Scientist: The target is a cystatin domain-containing protein from Dreissena polymorpha.

Target sequence: MSEPMVGGLGREKKADKEIQAACDGLKKEILEKAGKDGTEMFKALKYKSQVVAGTNYFVKIQVHPGGECVHARIFSPLPSKGGKTKYELNGVQTGKKIDQPVEYF

Starting minibinder: QSRMERFFRQILRNIRQNLLEQFLKQGGKIDLKKLDEIKNKIYKQVSEYLREQGVSKKMLKKFRRMFEKAFPELKREMYLLQQ

This is the structural model for those sequences.
């Protein structure tokens, strides 16, 4: 059974270690944009992707054991010769509930 | 138009917008000689993405035709912006 395709976003997926690593590499920037000095946890839960000339990721990140999340928009450029992927942080939404869907922003 | 075709057109629109944004962020500098390489990278990535979404081989062929029609217009737009 296929999920509805909406707005060019892919299906929601559970975060994997590559998504967690992308978030970890941007953690300082994500927390700064969220207005947070630090956090008790920083766990990517799930994400949607959007194919562009590269990939946009819209990631739900839990930042408090009580369920508070932020959503981060992360751009992954097209692969380049011999280069490591350099993720770019393009936005953060705060005050998200753990069950609140990830959407385009 | 089918639901799948609307999805394909949205993907193409998103690719165009994103590539133009990247072009403008670099001050309108892009190596026009490498646009065919960029095209091939984009197509490879999109086709893999569509397979992961469960798109059939038949529809992937349709997407390829749509992509091949859309990319020359994008190249022309980028060339004109570089002028």

The structures and effects discussed here come from a prediction model and may not reflect real binding.

In the binder's second helix, Gln45 rests on target Gly54 and hydrogen-bonds to its backbone and to Thr55. Does Q45E favour complex formation?

Colleague: It is strongly disfavoured in the prediction, and no reliable pose emerges. Glutamate probably brings a charge where the target offers nothing to balance it.

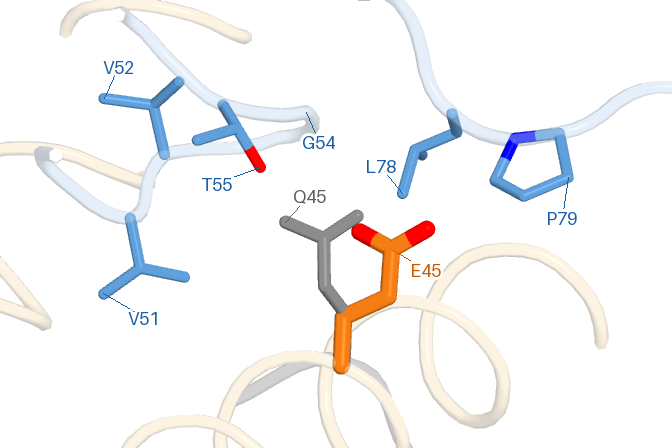
Q45E overlaid on the parent's pose near target Gly54 and Thr55, with the old side chain gray, the new one orange and target residues blue. In every panel, a dashed line is a polar contact in that particular model; only those that persist from model to model count as bonds in the text.

Scientist: In the first helix, Phe7 touches target Met5 and Ile11 touches target Val51. Does the F7Q and I11L candidate outperform the parent sequence?

Colleague: Yes, it is predicted to, and it becomes the parent sequence. Gln7 adds target Val6, Leu11 adds Gly7, and binder Asn14 bonds to the Gly7 backbone. Binder Tyr49 and Gln45 also reach Val6 and Leu78, respectively. A fuller hold on the target's N-terminal loop may explain the gain.

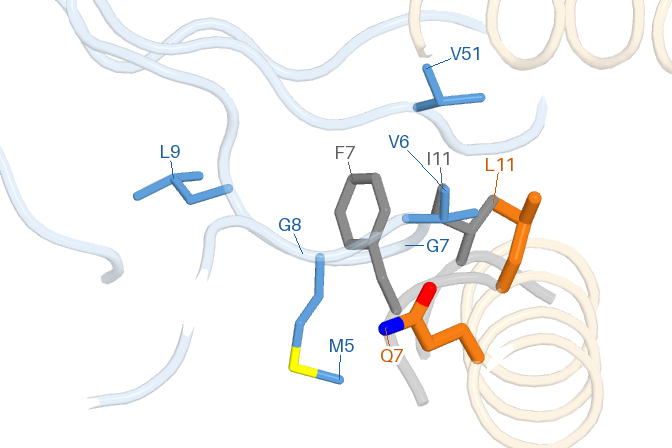
F7Q and I11L beside target Met5, Val6, Gly7 and Val51.

Scientist: Tyr49, in the second helix, lies against target Val6 and Val51. Is Y49P better, worse or equivalent?

Colleague: A far worse predicted binder, with no dependable placement. Proline removes the aromatic ring and probably disrupts the helix.

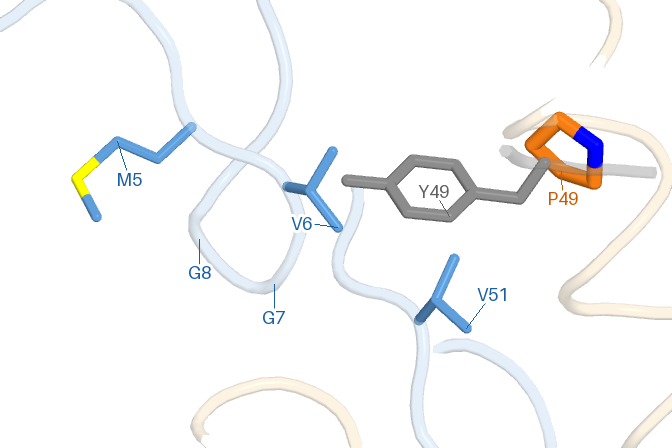
Y49P overlaid on the parent's pose near target Val6 and Val51.

Scientist: Gln45 now bonds to the backbone of target Val52 and Gly54, and touches Gly54 and Leu78. Would someone be right to think Q45L weakens binding?

Colleague: No, predicted binding is stronger, and the edit is kept. Leu45 gives up the hydrogen bonds and sits on target Val51 and Gly54. This spot seems to suit a nonpolar side chain, which also fits the glutamate result.

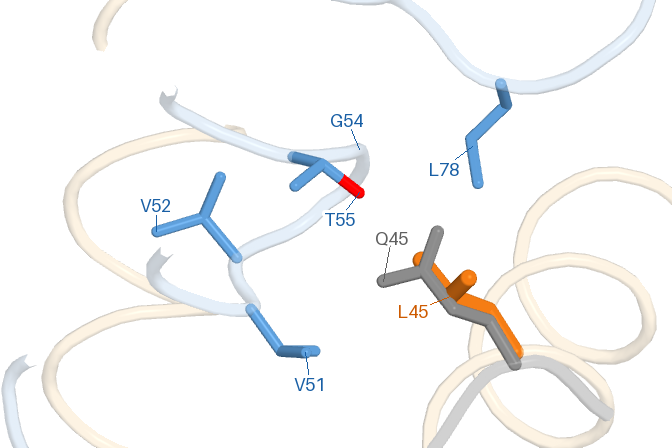
Q45L beside target Val51, Gly54 and Leu78.

Scientist: Gln7 touches target Met5 and Val6, bonding to the Val6 backbone, and Leu11 now touches Val51. In the second helix, Lys41 touches Leu78 and bonds to the Pro79 backbone. Do Q7E, L11I and K41Q together favour the complex?

Colleague: The model favours it, so this is the new parent sequence. The pose shifts: Glu7 lies on target Met5 and Gly7 and bonds to the Gly8 backbone, Ile11 covers Gly7 and Gly8, and Gln41 keeps the lysine's contacts. Binder Arg6 and Gln10 join in on Met5, while Leu45 leaves Val51. The glycine-rich loop may fit better this way, but no single edit can be credited.

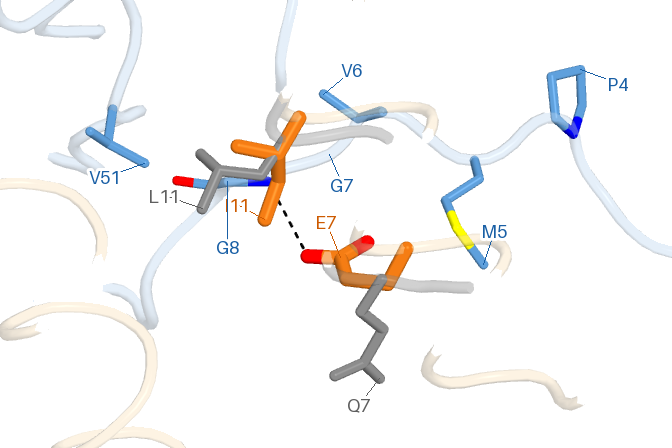
Q7E and L11I beside target Met5, Gly7 and Gly8.

Scientist: Arg6 touches target Met5, while Ile42 in the second helix touches Ala53 and Leu78. Does R6S with I42F beat the parent sequence?

Colleague: No, it underperforms in the prediction. Ser6 only grazes Met5, and Phe42 keeps the isoleucine's partners. Lost packing on Met5 or the bulkier ring could be responsible.

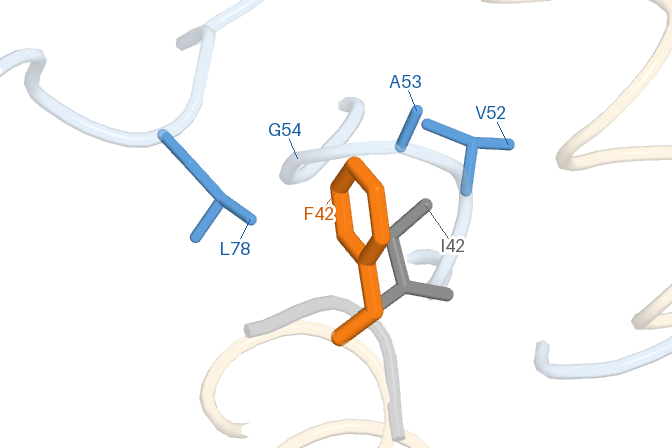
I42F beside target Ala53 and Leu78.

Scientist: In the first helix, Ile15 sits on target Val52 and Leu19 on Ala53. How do you rate I15R with L19I?

Colleague: Much worse as modelled, without a trustworthy pose. A charge against this nonpolar loop is a plausible cause, though the altered branching at binder position 19 may contribute.

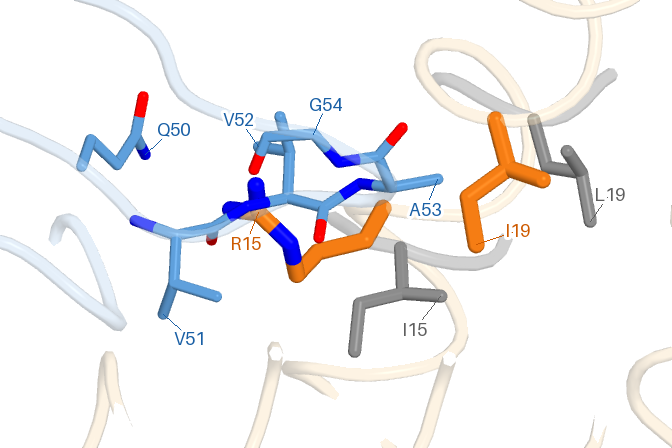
I15R and L19I overlaid on the parent's pose near target Val52 and Ala53.

Scientist: Glu7 holds target Met5, Gly7 and the Gly8 backbone, and Gln41 holds Leu78 and the Pro79 backbone. Is it true that E7Q with Q41M binds more poorly?

Colleague: Yes, according to the prediction. Gln7 bonds to the backbone of target Val6 and Gly7 instead, and binder Arg6 and Gln10 leave Met5. Met41 keeps Leu78 but loses the Pro79 bond. Either site could account for the drop.

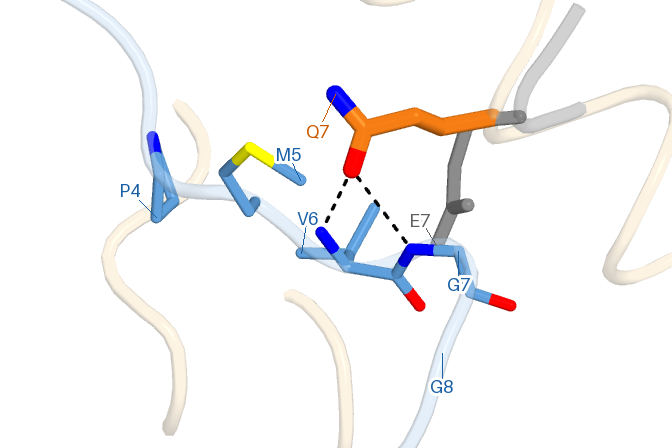
E7Q beside target Met5, Val6, Gly7 and Gly8.

Scientist: Tyr49 now lies on target Gly8, Leu9 and Val51, bonding to the Leu9 backbone. Is the complex favoured or disfavoured by Y49K?

Colleague: Heavily disfavoured in the model. Lys49 keeps Val51 and bonds to target Ser49, but loses Gly8 and Leu9 and approaches the positive Lys13. Repulsion probably compounds the loss of the ring.

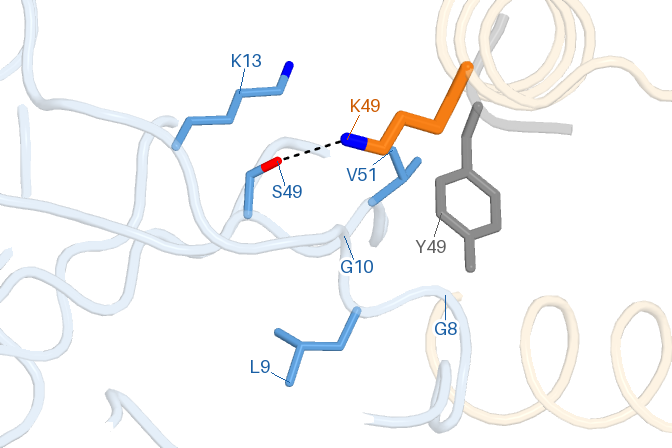
Y49K near target Leu9, Lys13, Ser49 and Val51.

Scientist: Glu7 and Ile11 cover the target loop around Gly7 and Gly8, and Asn14 bonds to the backbone of Val6 and Gly7. Do E7A, I11V and N14L improve on the parent sequence?

Colleague: No, the candidate is predicted to fall far short. Ala7 touches target Val6, while Val11 and Leu14 make only glancing contact. Alanine and leucine side chains cannot hydrogen-bond, which probably loosens the hold on this exposed backbone.

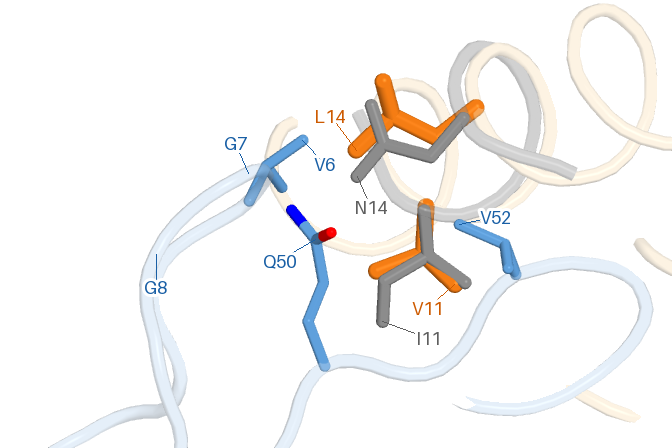
N14L and I11V near target Val6, Gly7, Gly8 and Val52.

Scientist: Ile11 rests on target Gly7 and Gly8, and Lys25 in the same helix forms a salt bridge with target Glu88. What is your verdict on I11R with K25R?

Colleague: A much worse binder, by prediction. Arg25 keeps the bridge, but Arg11 only brushes the target, and binder Glu7 loses its Gly8 bond. I suspect the long, charged Arg11, though it isn't isolated here.

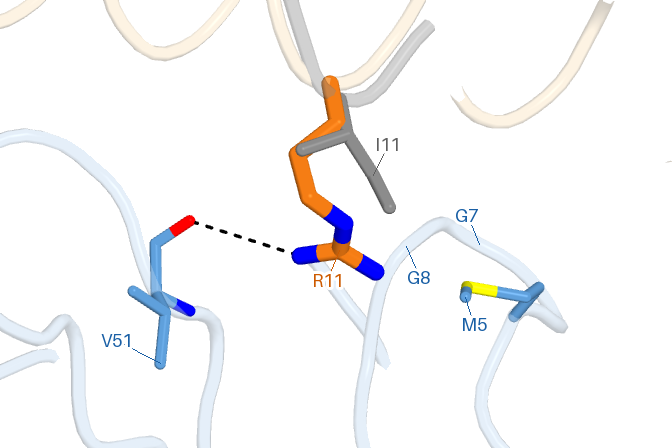
I11R near target Met5, Gly7, Gly8 and Val51.

Scientist: Ile11 and Tyr49 both touch target Gly8, with the tyrosine also on Leu9 and Val51. Should I expect I11V with Y49Q to bind less well?

Colleague: Yes, modelled binding is weaker. Val11 scarcely reaches target Gly7, and Gln49 leaves Gly8 and Leu9 to bond with Ser49 and the Val51 backbone. Those new bonds apparently don't make up for the lost cover on the loop.

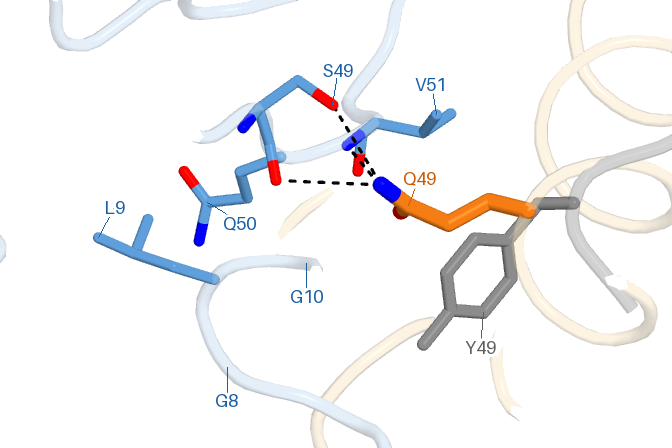
Y49Q near target Gly8, Leu9, Ser49 and Val51.

Scientist: Does I11M alone, replacing the isoleucine on target Gly7 and Gly8, favour the complex?

Colleague: It is predicted to disfavour it. Met11 touches target Val6 instead, and binder Glu7 moves its backbone bond from Gly8 to Val6. Being nonpolar seems insufficient; isoleucine's compact, branched shape may position the loop better.

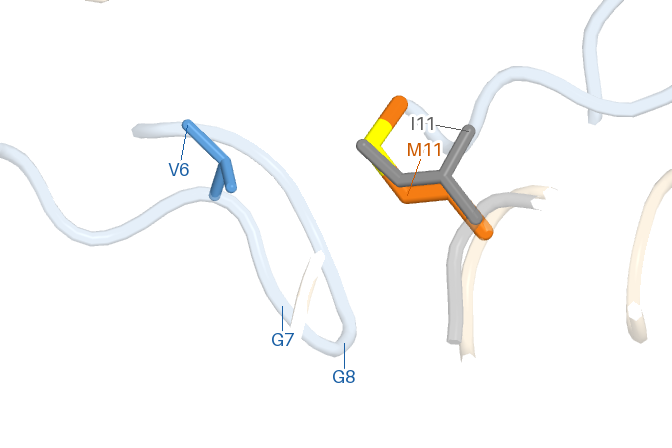
I11M beside target Val6, Gly7 and Gly8.

Scientist: Does Y49I, replacing the ring on target Gly8, Leu9 and Val51, outperform the parent sequence?

Colleague: No, it does far worse in the model. Ile49 retains only Val51, and binder Asn14 loses its bond to target Val6. Since an uncharged replacement also suffers, the tyrosine's reach and hydrogen bond probably matter in themselves.

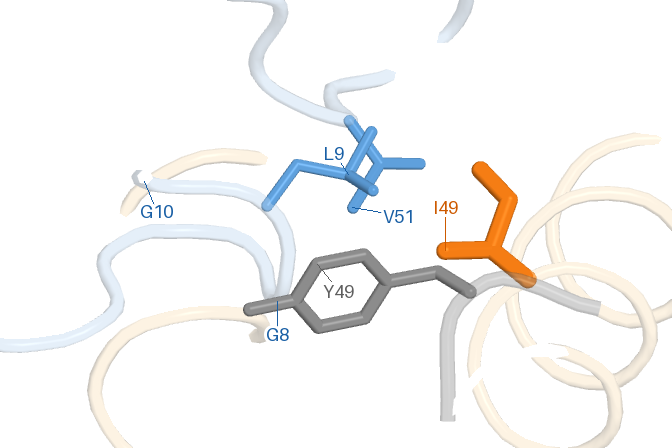
Y49I near target Gly8, Leu9 and Val51.

Scientist: Arg3, early in the first helix, just skims target Met5. Is R3E better, worse or equivalent?

Colleague: About equivalent in the prediction, so the parent sequence stays. Binder Glu3 also skims Met5, and seems too peripheral for its charge to matter.

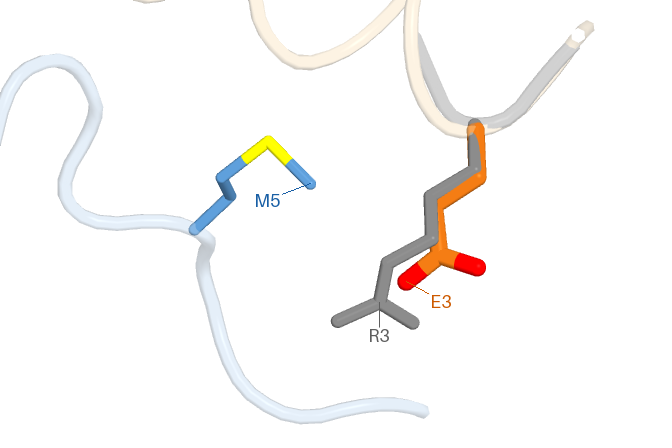
R3E near target Met5.

Scientist: Gln41 touches target Leu78 and bonds to the Pro79 backbone. Is it fair to think Q41N weakens binding?

Colleague: No, predicted binding is comparable, and the parent sequence is retained. The shorter Asn41 keeps Leu78 without the Pro79 bond. That bond seems dispensable, which casts more suspicion on E7Q in its earlier pairing with Q41M.

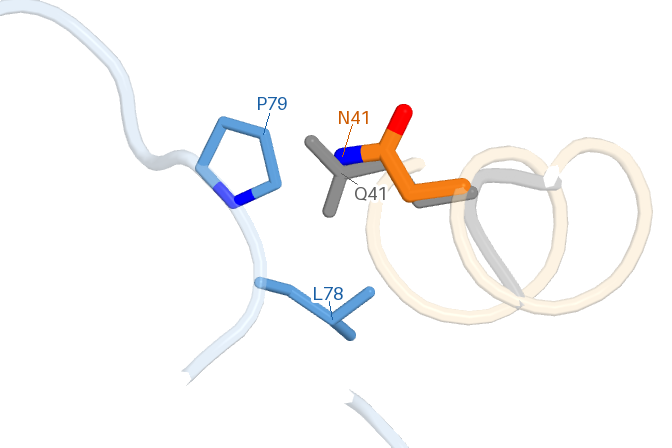
Q41N beside target Leu78 and Pro79.

Scientist: Glu7 holds target Met5, Gly7 and Gly8, Lys25 pairs with Glu88, and Leu45 sits on Gly54. How do E7R, K25R and L45Y affect complex formation?

Colleague: The model strongly disfavours it. Arg7 pairs with target Glu3, Arg25 keeps its bridge and bonds to Asn90, and Tyr45 spreads over Val51, Gly54, Leu78 and Pro79, bonding to Thr55. But the pose shifts, and the binder loses contacts with Met5 and Gly7. Those losses may outweigh the additions.

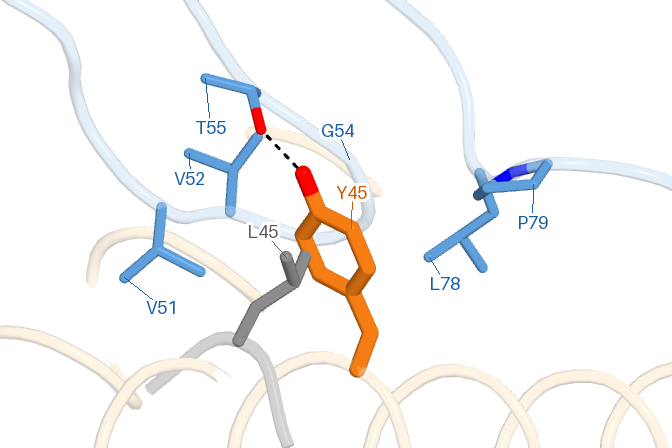
L45Y beside target Val51, Gly54, Thr55, Leu78 and Pro79.

Scientist: Gln41 touches target Leu78 and bonds to Pro79, Ile42 touches Ala53 and Leu78, and Tyr49 spans Gly8, Leu9 and Val51. Do Q41E, I42T and Y49H outperform the parent sequence?

Colleague: No, the candidate is predicted to underperform. Glu41 loses the Pro79 bond, Thr42 loses Leu78, and His49 keeps the tyrosine's packing without its Leu9 backbone bond. A ring seems to preserve that packing, but the cost cannot be assigned to one edit.

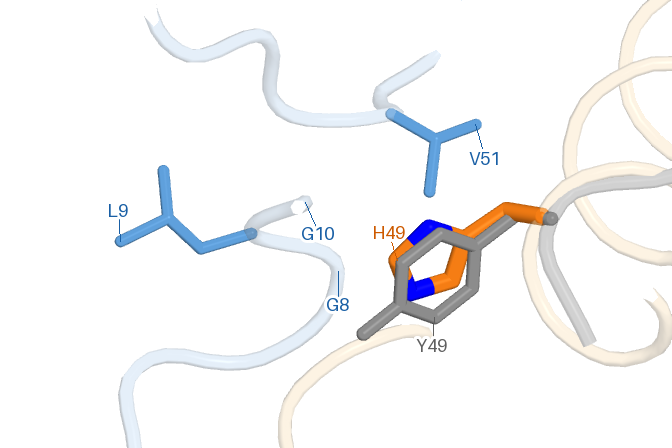
Y49H beside target Gly8, Leu9 and Val51.

Scientist: Which design is best overall, and what does this target want?

Colleague: The best is the standing parent sequence, which differs from the start by F7E, K41Q and Q45L. Its interface is confidently modelled, and it is predicted to bind far better than the starting design.

Final sequence: QSRMEREFRQILRNIRQNLLEQFLKQGGKIDLKKLDEIKNQIYKLVSEYLREQGVSKKMLKKFRRMFEKAFPELKREMYLLQQ

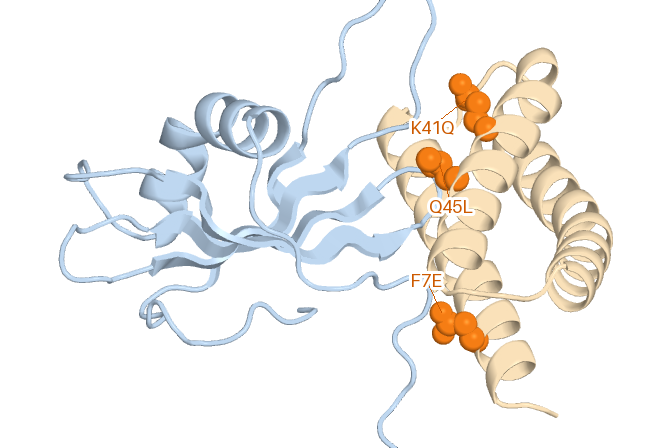
The final complex, with the target pale blue, the binder pale orange and side chains differing from the start as orange spheres.

The predictions favour a close hold on the target's N-terminal loop, from Met5 to Leu9. Binder Glu7 and Asn14 hydrogen-bond to its backbone, Arg6 and Gln10 cover Met5, and the branched Ile11 lies on its glycines. The clearest preference is for Tyr49, whose aromatic side chain links that loop to target Val51.

Against the target's Val51 to Gly54 stretch, the predictions favour medium-sized nonpolar side chains, namely binder Ile15, Leu19, Ile42 and Leu45. Binder Asn18 and Gln22 bond to the Ala53 backbone and Lys25 pairs with target Glu88, though these contacts are not tested separately. Binder position 3 tolerates either charge, and position 41 accepts either amide.

They argue against glutamate at binder position 45, methionine at 11 and replacing Tyr49. With less certainty, because the edits come in groups, they also argue against arginine at 7, 11 or 15, and against removing the side chains that bond to the loop's backbone.